Fitting a minibinder to a DUF4760 helical surface

How can a small protein grip a surface that mixes greasy side chains with charged and polar ones? Covering nonpolar groups is generally favorable, but a polar group stripped of its water needs a new partner. This site, on a DUF4760 domain-containing protein from Gammaproteobacteria, presents both kinds on neighboring helices.

Target sequence: MEELSKSTVTLLGVVVGWLLGQGSELLRSHLKNRKLVGALNSELKDLQAHLETSMERCAKSINADDAPRATIWPHAITHPVYTQYYPEICLHITGDQRLSINSIYGHIATFNQRLSGEYDPQTIKRGLFLAYVDAKWAYELIGYHFRYNGKQKLADDEAKIREINTDFQRFADKI

Starting binder: SKKKILELLDLWFRSSYNYASSLSSSSSSSSSDAATVSFFAKTGDKAMEILEEEEKDEKDKKK

Predicted complex (target, then binder):
């Protein structure tokens, strides 16, 4: 009787300890995932500001009478959270959110590649125009991502696409 | 020719977006790899090449 009662208390203690450990781990994992997604969202907000500045520098460089100057050359845009943590983050978001994020960062990476391209005086403004287009799409995709929590496809919004494409017309006589 | 540039830029965006869609079906895919950047860049470069060839052809037809 007494030994069975002690055995029962011991088994209950082991089960309770195991359940508390499992609950603690689930909570820790949930908080970590929220933290990583939050970090990516903070990066996207910072990138939106950087992209706006980069677009301004591209536009100034395209519109200048002389060859583009180093002082207004756009800067490459780094994205350390995406680079380091996206393989983990992508496991915890939807396919539509992955599509939205991949479209954004694809354009940013391409923008960066165009900035480091080799250009001569005849091709440099066209290169900057193409960089501007990549930056503009990334900028607008970030805004759309936040408006719809990454669950709406910008490609399905024909009116918005026409609005964005109209912006590119302002460079038509420079390229 | 200005209407044509907008049509080509629209096709560029949609081609890049469709490529990104194929990546998003895999939970391990990243859009910053070299293949993705090459696709996005080539699509834009090709659109501009087509526009330049058509503008040249229009000039050749005008007297």
């Amino acid at each position: 009787m007494e030994e069975l009662s002690k055995s029962t208390v011991t088994l209950l203690g082991v089960v309770v300890g195991w359940l508390l450990g499992q609950g603690s781990e689930l909570l820790r994992s949930h908080l970590k995932n929220r933290k990583l997604v939050g970090a990516l969202n903070s990066e996207l907000k910072d990138l939106q500001a950087h992209l706006e500045t980069s677009m301004e520098r591209c536009a100034k460089s395209i519109n200048a009478d002389d060859a583009p100057r180093a002082t207004i050359w756009p800067h490459a845009i780094t994205h350390p959270v995406y680079t380091q943590y996206y393989p983990e983050i992508c496991l915890h978001i939807t396919g539509d959110q992955r599509l939205s994020i991949n479209s954004i960062y694809g354009h940013i990476a391409t923008f960066n590649q165009r900035l480091s391209g080799e250009y001569d005086p005849q091709t440099i403004k066209r290169g900057l125009f193409l960089a501007y287009v990549d930056a503009k799409w990334a900028y607008e995709l970030i805004g759309y991502h936040f408006r719809y929590n990454g669950k709406q496809k910008l490609a399905d919004d024909e009116a918005k696409i026409r609005e964005i494409n109209t912006d590119f017309q302002r460079f038509a006589d420079k390229i | 020719s200005k209407k044509k540039i907008l049509e080509l830029l629209d096709l560029w965006f949609r081609s890049s977006y469709n490529y990104a869609s194929s990546l998003s079906s895999s939970s391990s895919s990243s859009s910053s790899d070299a293949a993705t950047v090459s696709f996005f860049a080539k699509t834009g470069d090709k659109a501009m090449e087509i526009l330049e060839e058509e503008e040249k052809d229009e000039k050749d037809k005008k007297k």

The binder has 63 residues, so every higher residue number below belongs to the target. Its first helix lies along the target's Phe129, Trp137 and Leu99, a serine-rich loop passes Tyr82, and its second helix runs past Thr110 and Arg114. All structures and binding outcomes here are computed, and none has been measured. Each variant is compared with the baseline, the best design so far.

Q: Does Ser27→Phe + Phe40→Glu make the binder bind better?

A: No, predicted binding goes down. The binder's Phe40 rests on the target's Gly106, His107 and Thr110, while Ser27 only grazes Leu91 and its neighbors. The variant cannot be placed reliably, so its contacts are unknown. Swapping a contact ring for a charge may be costly, but the loop also changes.

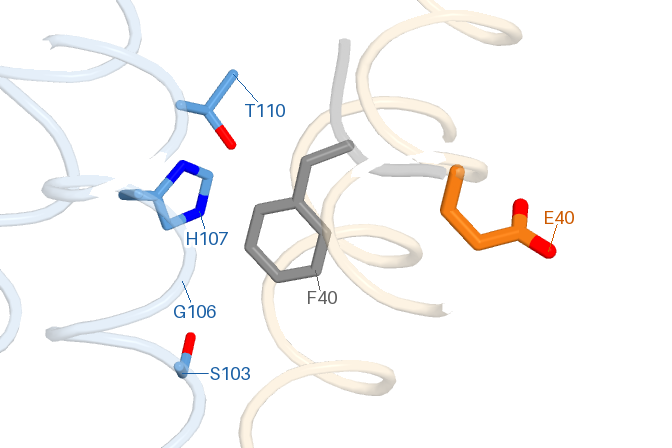
Phe40→Glu near Gly106, His107 and Thr110, laid onto the earlier pose, with the old side chain gray, the new one orange and the target's residues blue. In every panel, a dashed line is a polar contact in that particular model; a bond that most other predictions lack is treated as absent in the text.

Q: Can you tell me if Ile5→Gly + Phe40→Gly compromises binding?

A: Yes, it is predicted to. Ile5 only brushes the target's Phe129 and Ile175, whereas Phe40 makes firm contact. No dependable pose emerges. Glycine removes both side chains and tends to loosen helices, and either effect could contribute.

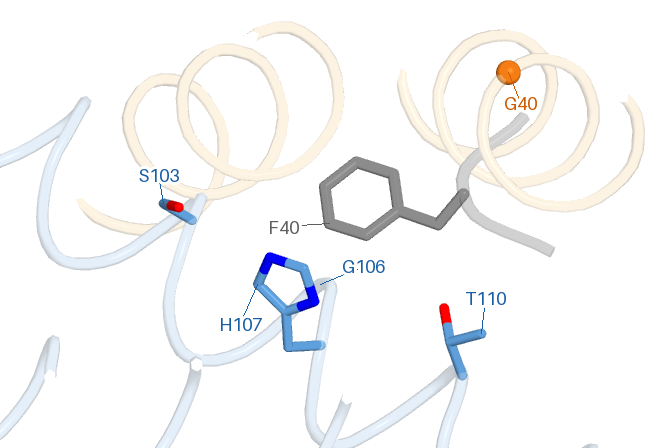
Phe40→Gly beside Gly106, His107 and Thr110, superimposed on the earlier pose.

Q: Does Lys2→Ala + Ser29→Gly make a better or a worse binder?

A: A far better one, by prediction. Lys2 leans on the target's Ala172; Ala2 instead forms a backbone hydrogen bond to Gln169. Loop position 29 skims Tyr86 and Asn102 both before and after. Elsewhere, the binder's Tyr17 gains a hydrogen bond to the Leu154 backbone and Met48 reaches Phe129, while Leu9 trades Phe129 for Asn165. The binder may seat itself better, though neither replacement can be credited alone. Both enter the baseline.

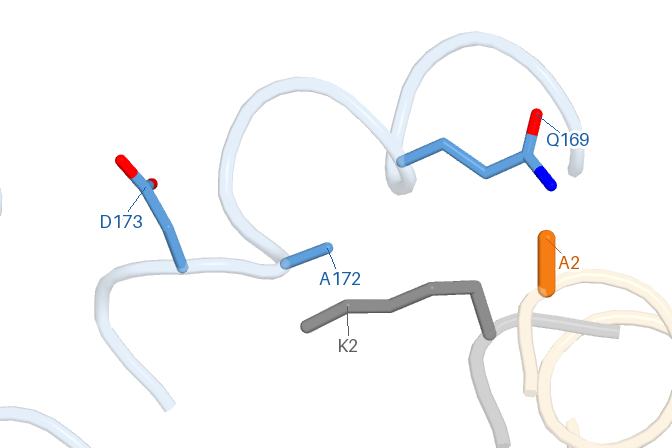
Lys2→Ala with the target's Gln169, Ala172 and Asp173.

Q: Is binding gained or reduced with Leu9→Ile + Asp45→Val?

A: Reduced, in the model. Ile9 keeps leucine's contacts with the target's Val133 and Phe168 and exchanges Asn165 for Phe129. Val45 cannot replace the salt bridge from Asp45 to Arg114, and Ala2 loses its hydrogen bond. The missing charge pair is a plausible cause, though isoleucine's different shape may also matter.

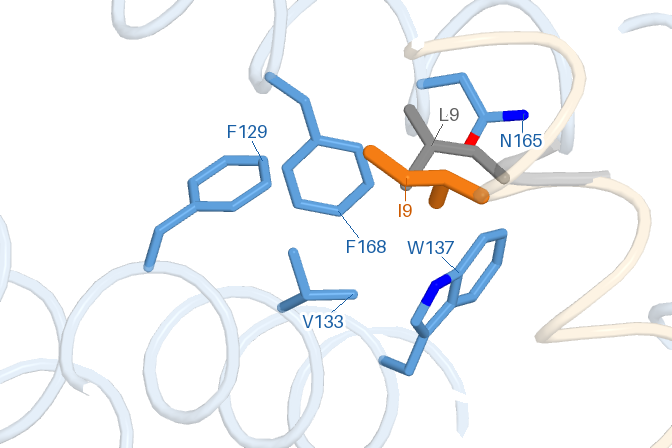
Leu9→Ile among Phe129, Val133, Asn165 and Phe168.

Q: Would Ala41→Gln + Gly44→Tyr be preferred over the baseline?

A: No, the baseline is expected to bind far better. Ala41 hydrogen-bonds through its backbone to the target's Arg114, and Gly44 sits just within reach of Arg114 and Leu130. The variant has no trustworthy pose. Two larger side chains may crowd this stretch of the second helix.

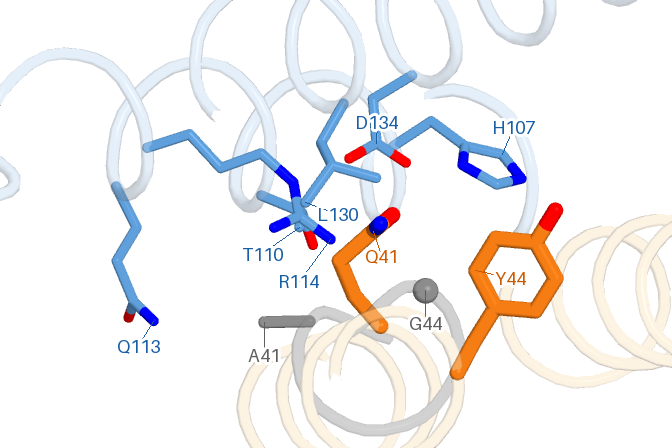
Ala41→Gln + Gly44→Tyr near Gln113, Arg114 and Leu130, overlaid on the earlier pose.

Q: Does Leu9→Ala + Phe40→Asn improve binding?

A: No, computed binding falls sharply. Ala9 still meets the target's Val133 and Phe168 but loses Asn165, and Asn40 holds no steady contact where phenylalanine covered Gly106, His107 and Thr110. The binder shifts, and its Trp12 leaves Leu130. Shrinking a nonpolar side chain on each helix probably leaves too little to hold it in place.

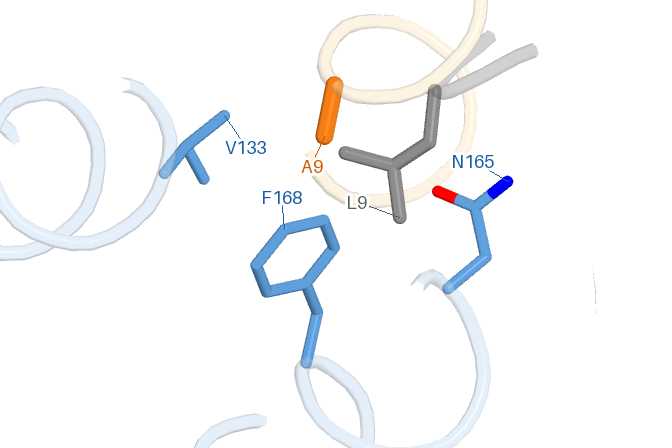
Leu9→Ala beside Val133, Asn165 and Phe168.

Q: Does Phe13→Tyr + Phe40→Leu compromise binding?

A: Yes, severely, according to the prediction. The binder's Phe13 occupies a hydrophobic pocket formed by Trp137, Leu141, Leu154, Ala155 and Ile161. One replacement adds a hydroxyl there, and the other removes the ring over Gly106. With the variant's position uncertain, their effects cannot be separated.

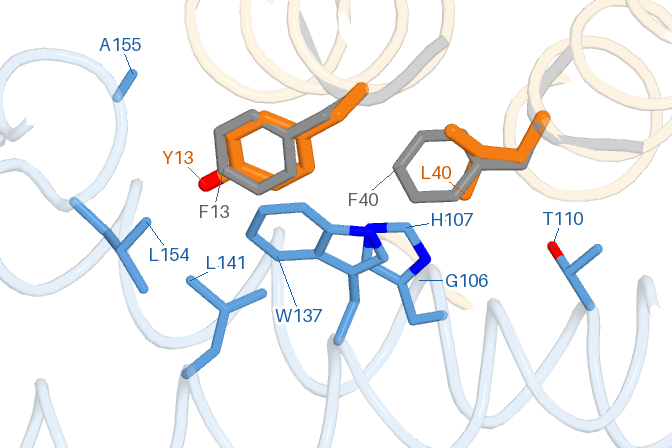
Phe13→Tyr + Phe40→Leu with the target's Trp137, Leu141, Leu154, Gly106 and Thr110.

Q: Could you assess whether Phe13→Tyr + Glu52→Phe gives a better or a worse binder?

A: A much worse predicted binder. Tyr13 keeps the target's Trp137, Ala155 and Ile161 but loses Leu141 and Leu154, suggesting that the hydroxyl fits the pocket poorly. Phe52 still lies against Arg126 but lacks glutamate's salt bridge. The binder's Tyr17 and Ser24 also lose hydrogen bonds to the target's backbone.

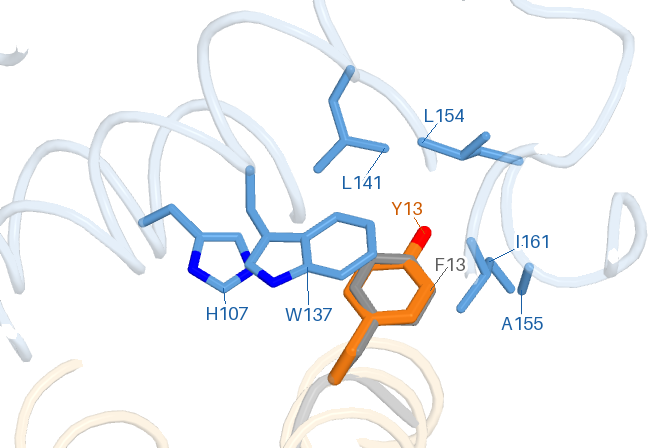
Phe13→Tyr among Trp137, Leu141, Leu154, Ala155 and Ile161.

Q: Is binding gained or reduced with Leu9→Val + Ala20→Gly?

A: Greatly reduced, as modelled. Val9 keeps the target's Phe168 and finds Trp137, but gives up Val133 and Asn165. Ala20 fits against Asn102 and Ser103, whereas Gly20 merely grazes Leu99. Both replacements remove carbon from the contact face and favor helix less, which may explain the loss.

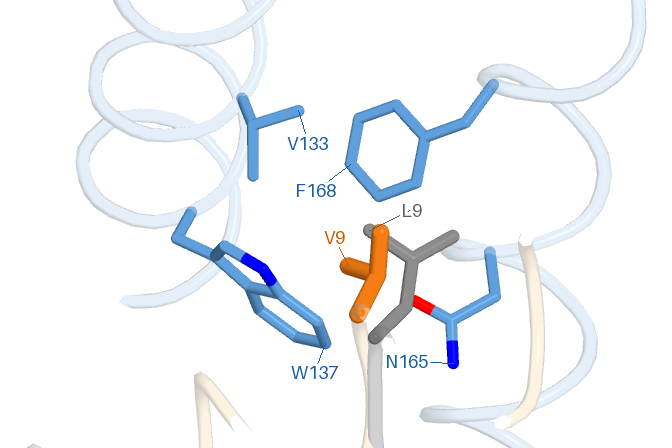
Leu9→Val with Val133, Trp137, Asn165 and Phe168.

Q: Would Phe13→Tyr + Ser26→Asp be preferred for engaging the target?

A: No, the baseline has better predicted binding. Tyr13 again loses the target's Leu141 and Leu154, and Tyr17 again loses its bond to the Leu154 backbone. In the loop, Ser26 brushes Arg98, but Asp26 forms no lasting contact despite its complementary charge. The recurring losses cast suspicion on tyrosine, without isolating it.

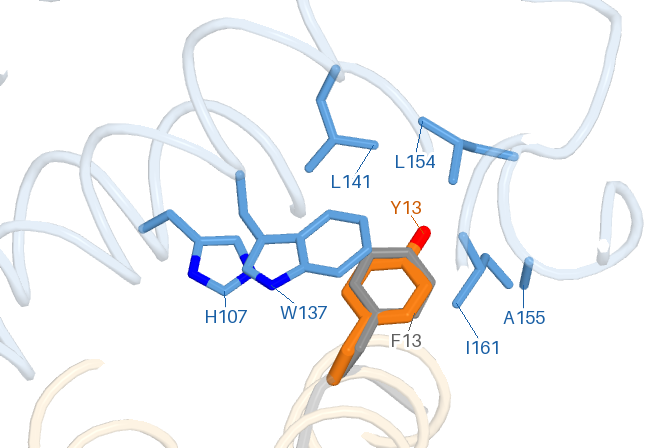
Phe13→Tyr beside Trp137, Leu141, Leu154 and Ile161.

Q: Does Gly29→Gln + Ser31→Trp make the binder bind better?

A: No, it is predicted to bind far worse. Ser31 hydrogen-bonds to the target's Tyr82 and the backbone of Asn102; Trp31 simply rests on Tyr82. Gln29 reaches Leu91, where glycine made little contact with anything. The added bulk apparently cannot make up for a small polar residue that pins the loop.

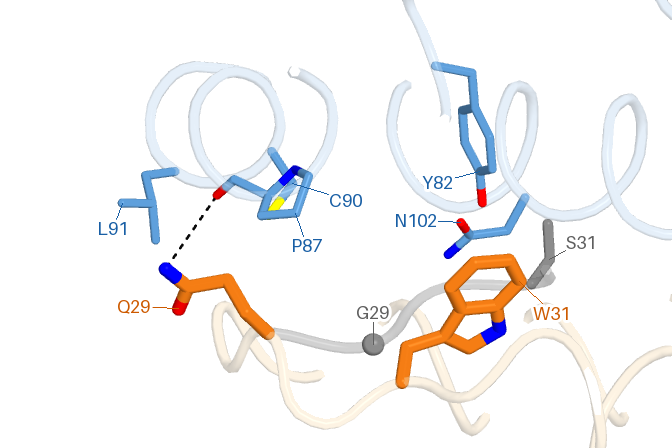
Gly29→Gln + Ser31→Trp near Tyr82, Leu91 and Asn102, with the old binder laid onto the new pose.

Q: Can you tell me if Phe13→His compromises binding?

A: Yes, predicted binding is badly compromised. The fit of Phe13 among the target's Trp137, Leu141 and Leu154 gives way to a complex that cannot be modelled with confidence. This lone replacement shows that position 13 matters. Histidine is aromatic but polar, so, together with the tyrosine variants, it suggests that the pocket needs a wholly nonpolar side chain.

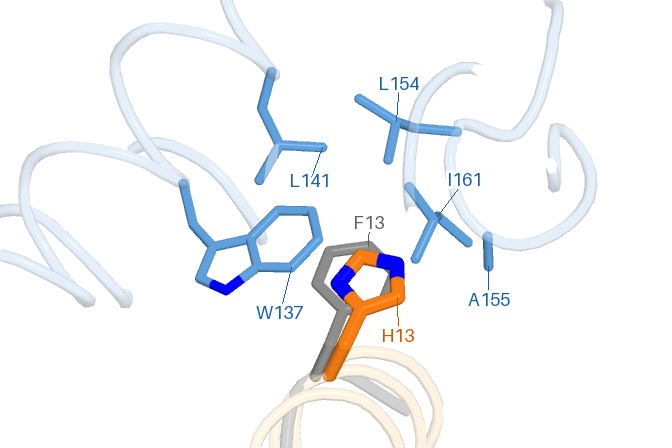
Phe13→His with Trp137, Leu141, Leu154, Ala155 and Ile161.

Q: Does Ile5→Leu turn this into a better or a worse binder?

A: A better one, as computed. Ile5 hardly reaches the target's Ala172, whereas Leu5 settles against Gln169. The binder's Ala2 also gains packing there, and Leu9 and Trp12 both reach Trp137. Leucine branches farther from the backbone and suits helices better, which probably lets the first helix fit more closely. Leu5 joins the baseline.

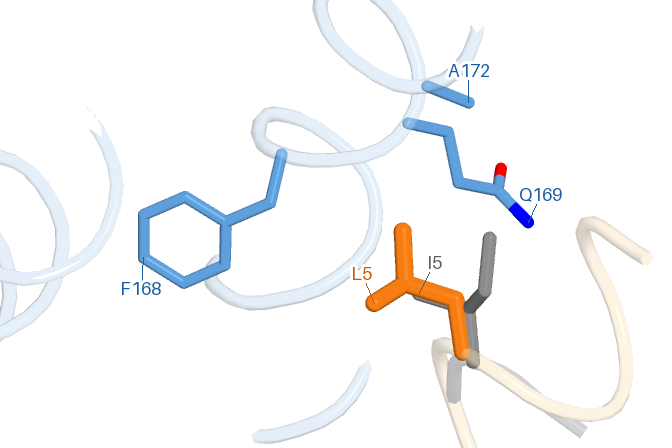
Ile5→Leu next to Phe168, Gln169 and Ala172.

Q: Is binding gained or reduced with Phe13→Gln + Met48→Trp?

A: Sharply reduced, by prediction. Phe13 fills its pocket, and the flexible Met48 lies across the target's Arg126, Phe129 and Leu130. No reliable arrangement is found for the variant. A polar amide at 13 fits the pattern of earlier losses, so the result says little about tryptophan at 48.

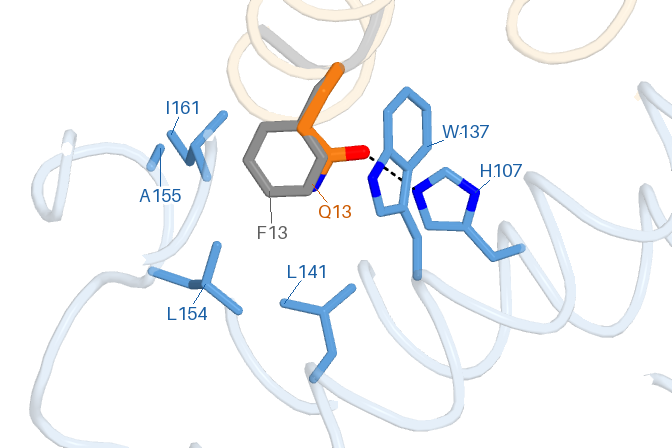
Phe13→Gln among Trp137, Leu141, Leu154 and Ile161.

Q: Would Tyr17→Met + Gly44→Phe be preferred over the baseline?

A: No, the model strongly favors the baseline. Tyr17 contacts the target's Leu99, Ser103, Lys153 and Ala155 and hydrogen-bonds to the Leu154 backbone. Methionine has neither its ring nor its hydroxyl, while Phe44 again puts bulk near Arg114 and Leu130. The variant's placement is unresolved, and either change could be responsible.

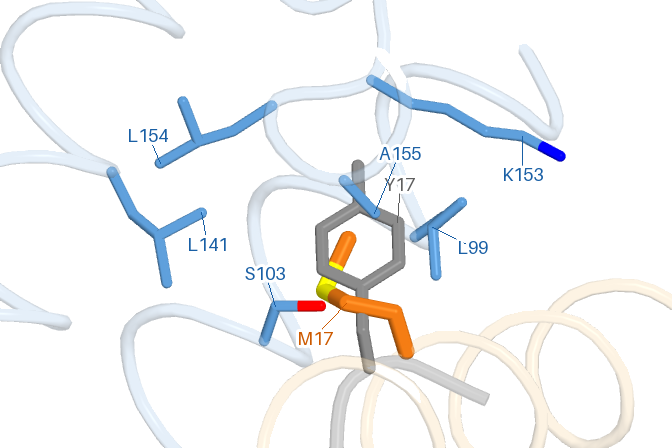
Tyr17→Met near Leu99, Ser103, Lys153 and Leu154, laid over the earlier pose.

Q: Does Ser30→Ala + Phe40→Leu improve binding?

A: No, expected binding drops steeply. Leu40 keeps the target's Gly106 and Thr110 but misses His107. Ala30 meets Tyr86, where serine only skimmed Tyr82 and Asn102, and the neighboring Ser31 loses a hydrogen bond to Asn102. Greasiness alone may not suffice at 40, although the loop is disturbed too.

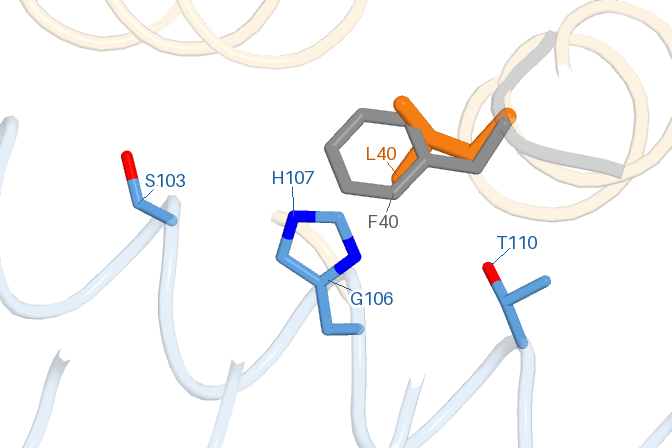
Phe40→Leu beside Gly106, His107 and Thr110.

Q: Does Phe40→Asn by itself compromise binding?

A: Yes, the predicted loss is large. Asn40 retains the target's Thr110 but leaves Gly106 and His107. Because glycine has no side chain, the target's helix offers a flat patch at Gly106 that a broad ring can cover. That would explain why glutamate, glycine, leucine and asparagine all appear in poorer variants.

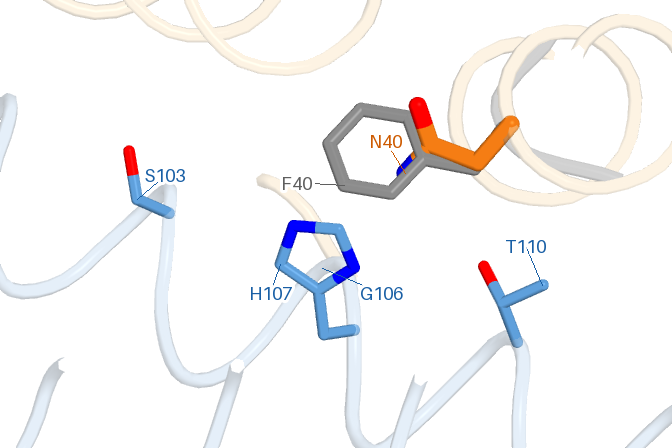
Phe40→Asn with Ser103, Gly106, His107 and Thr110.

Q: Could you assess whether Leu6→Gly + Leu9→Phe makes a better or a worse binder?

A: A far worse one, in the computed comparison. Leu6 lies on the target's Asn165 and Gln169, while Gly6 scarcely touches Asn165. Phe9 keeps Phe168 and gains Phe129 but loses Val133, Trp137 and Asn165, and the binder's Trp12 also leaves Trp137. The ring may fit less snugly than leucine, and glycine may weaken the helix.

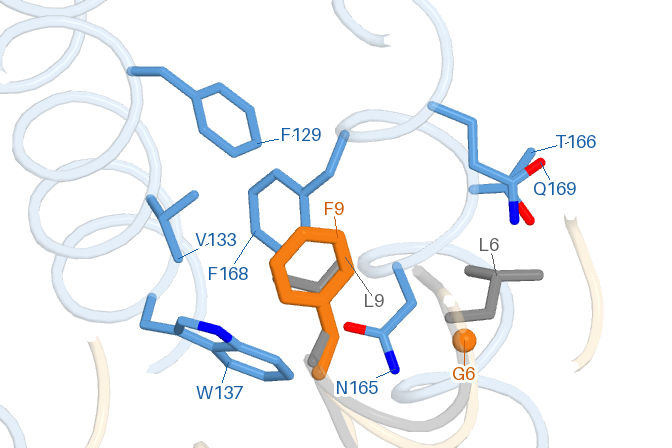
Leu6→Gly + Leu9→Phe near Val133, Trp137, Asn165, Phe168 and Gln169.

Q: Is binding gained or reduced with Trp12→Tyr + Ala41→Val?

A: Gained, the prediction says. Trp12 packs against the target's Leu130, Val133 and Trp137. Tyr12 keeps the latter two and adds hydrogen bonds to Arg114 and Asp134, so this hydroxyl apparently finds polar partners. Val41 rests on Gln113, replacing alanine's backbone bond to Arg114. Leu5 gains Phe129, Ala172 and Ile175, while Ala2 leaves Gln169. The new hydrogen bonds are a likely contributor, but neither replacement is tested alone. Both are kept.

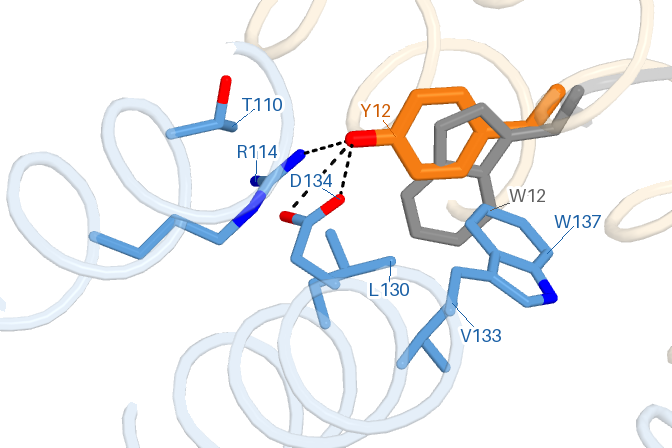
Trp12→Tyr with Arg114, Val133, Asp134 and Trp137.

This variant is the best overall, carrying Lys2→Ala + Ile5→Leu + Trp12→Tyr + Ser29→Gly + Ala41→Val. It is predicted to bind far better than the starting design, with a confidently modelled interface.

Final binder: SAKKLLELLDLYFRSSYNYASSLSSSSSGSSSDAATVSFFVKTGDKAMEILEEEEKDEKDKKK

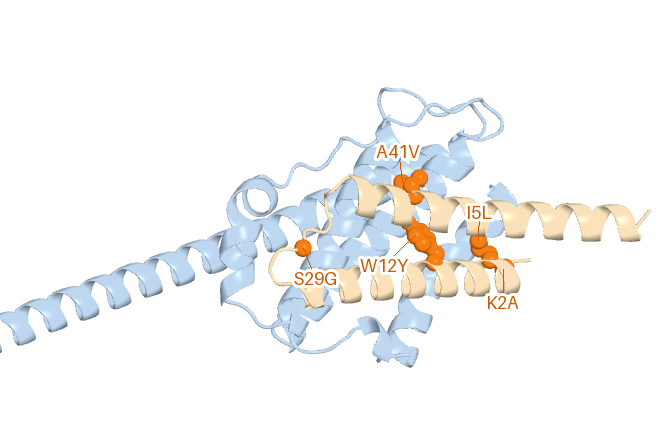
The whole final complex, with the target pale blue, the binder pale orange and side chains that differ from the start as orange spheres.

For this target, the predictions most clearly favor two phenylalanines on the binder: Phe13 in the pocket beside Trp137, and Phe40 over Gly106, His107 and Thr110. They also favor leucine over isoleucine at position 5. Single replacements support all three choices.

Evidence from paired replacements is less direct. It favors Leu6 and Leu9 along the target's Asn165 and Phe168, Ala20 against Asn102, and Tyr12 and Tyr17, whose rings pack while finding hydrogen-bond partners. It supports a small, polar Ser31 at Tyr82, and acidic side chains at 45 and 52 opposite Arg114 and Arg126. Ala2, Gly29 and Val41 accompany predicted gains, with their individual shares unknown.

The predictions argue against polar groups at 13 and smaller or polar side chains at 40. More tentatively, they discourage rings at 44, bulk at 31, glycine along the first helix's contact face, and giving up either salt bridge.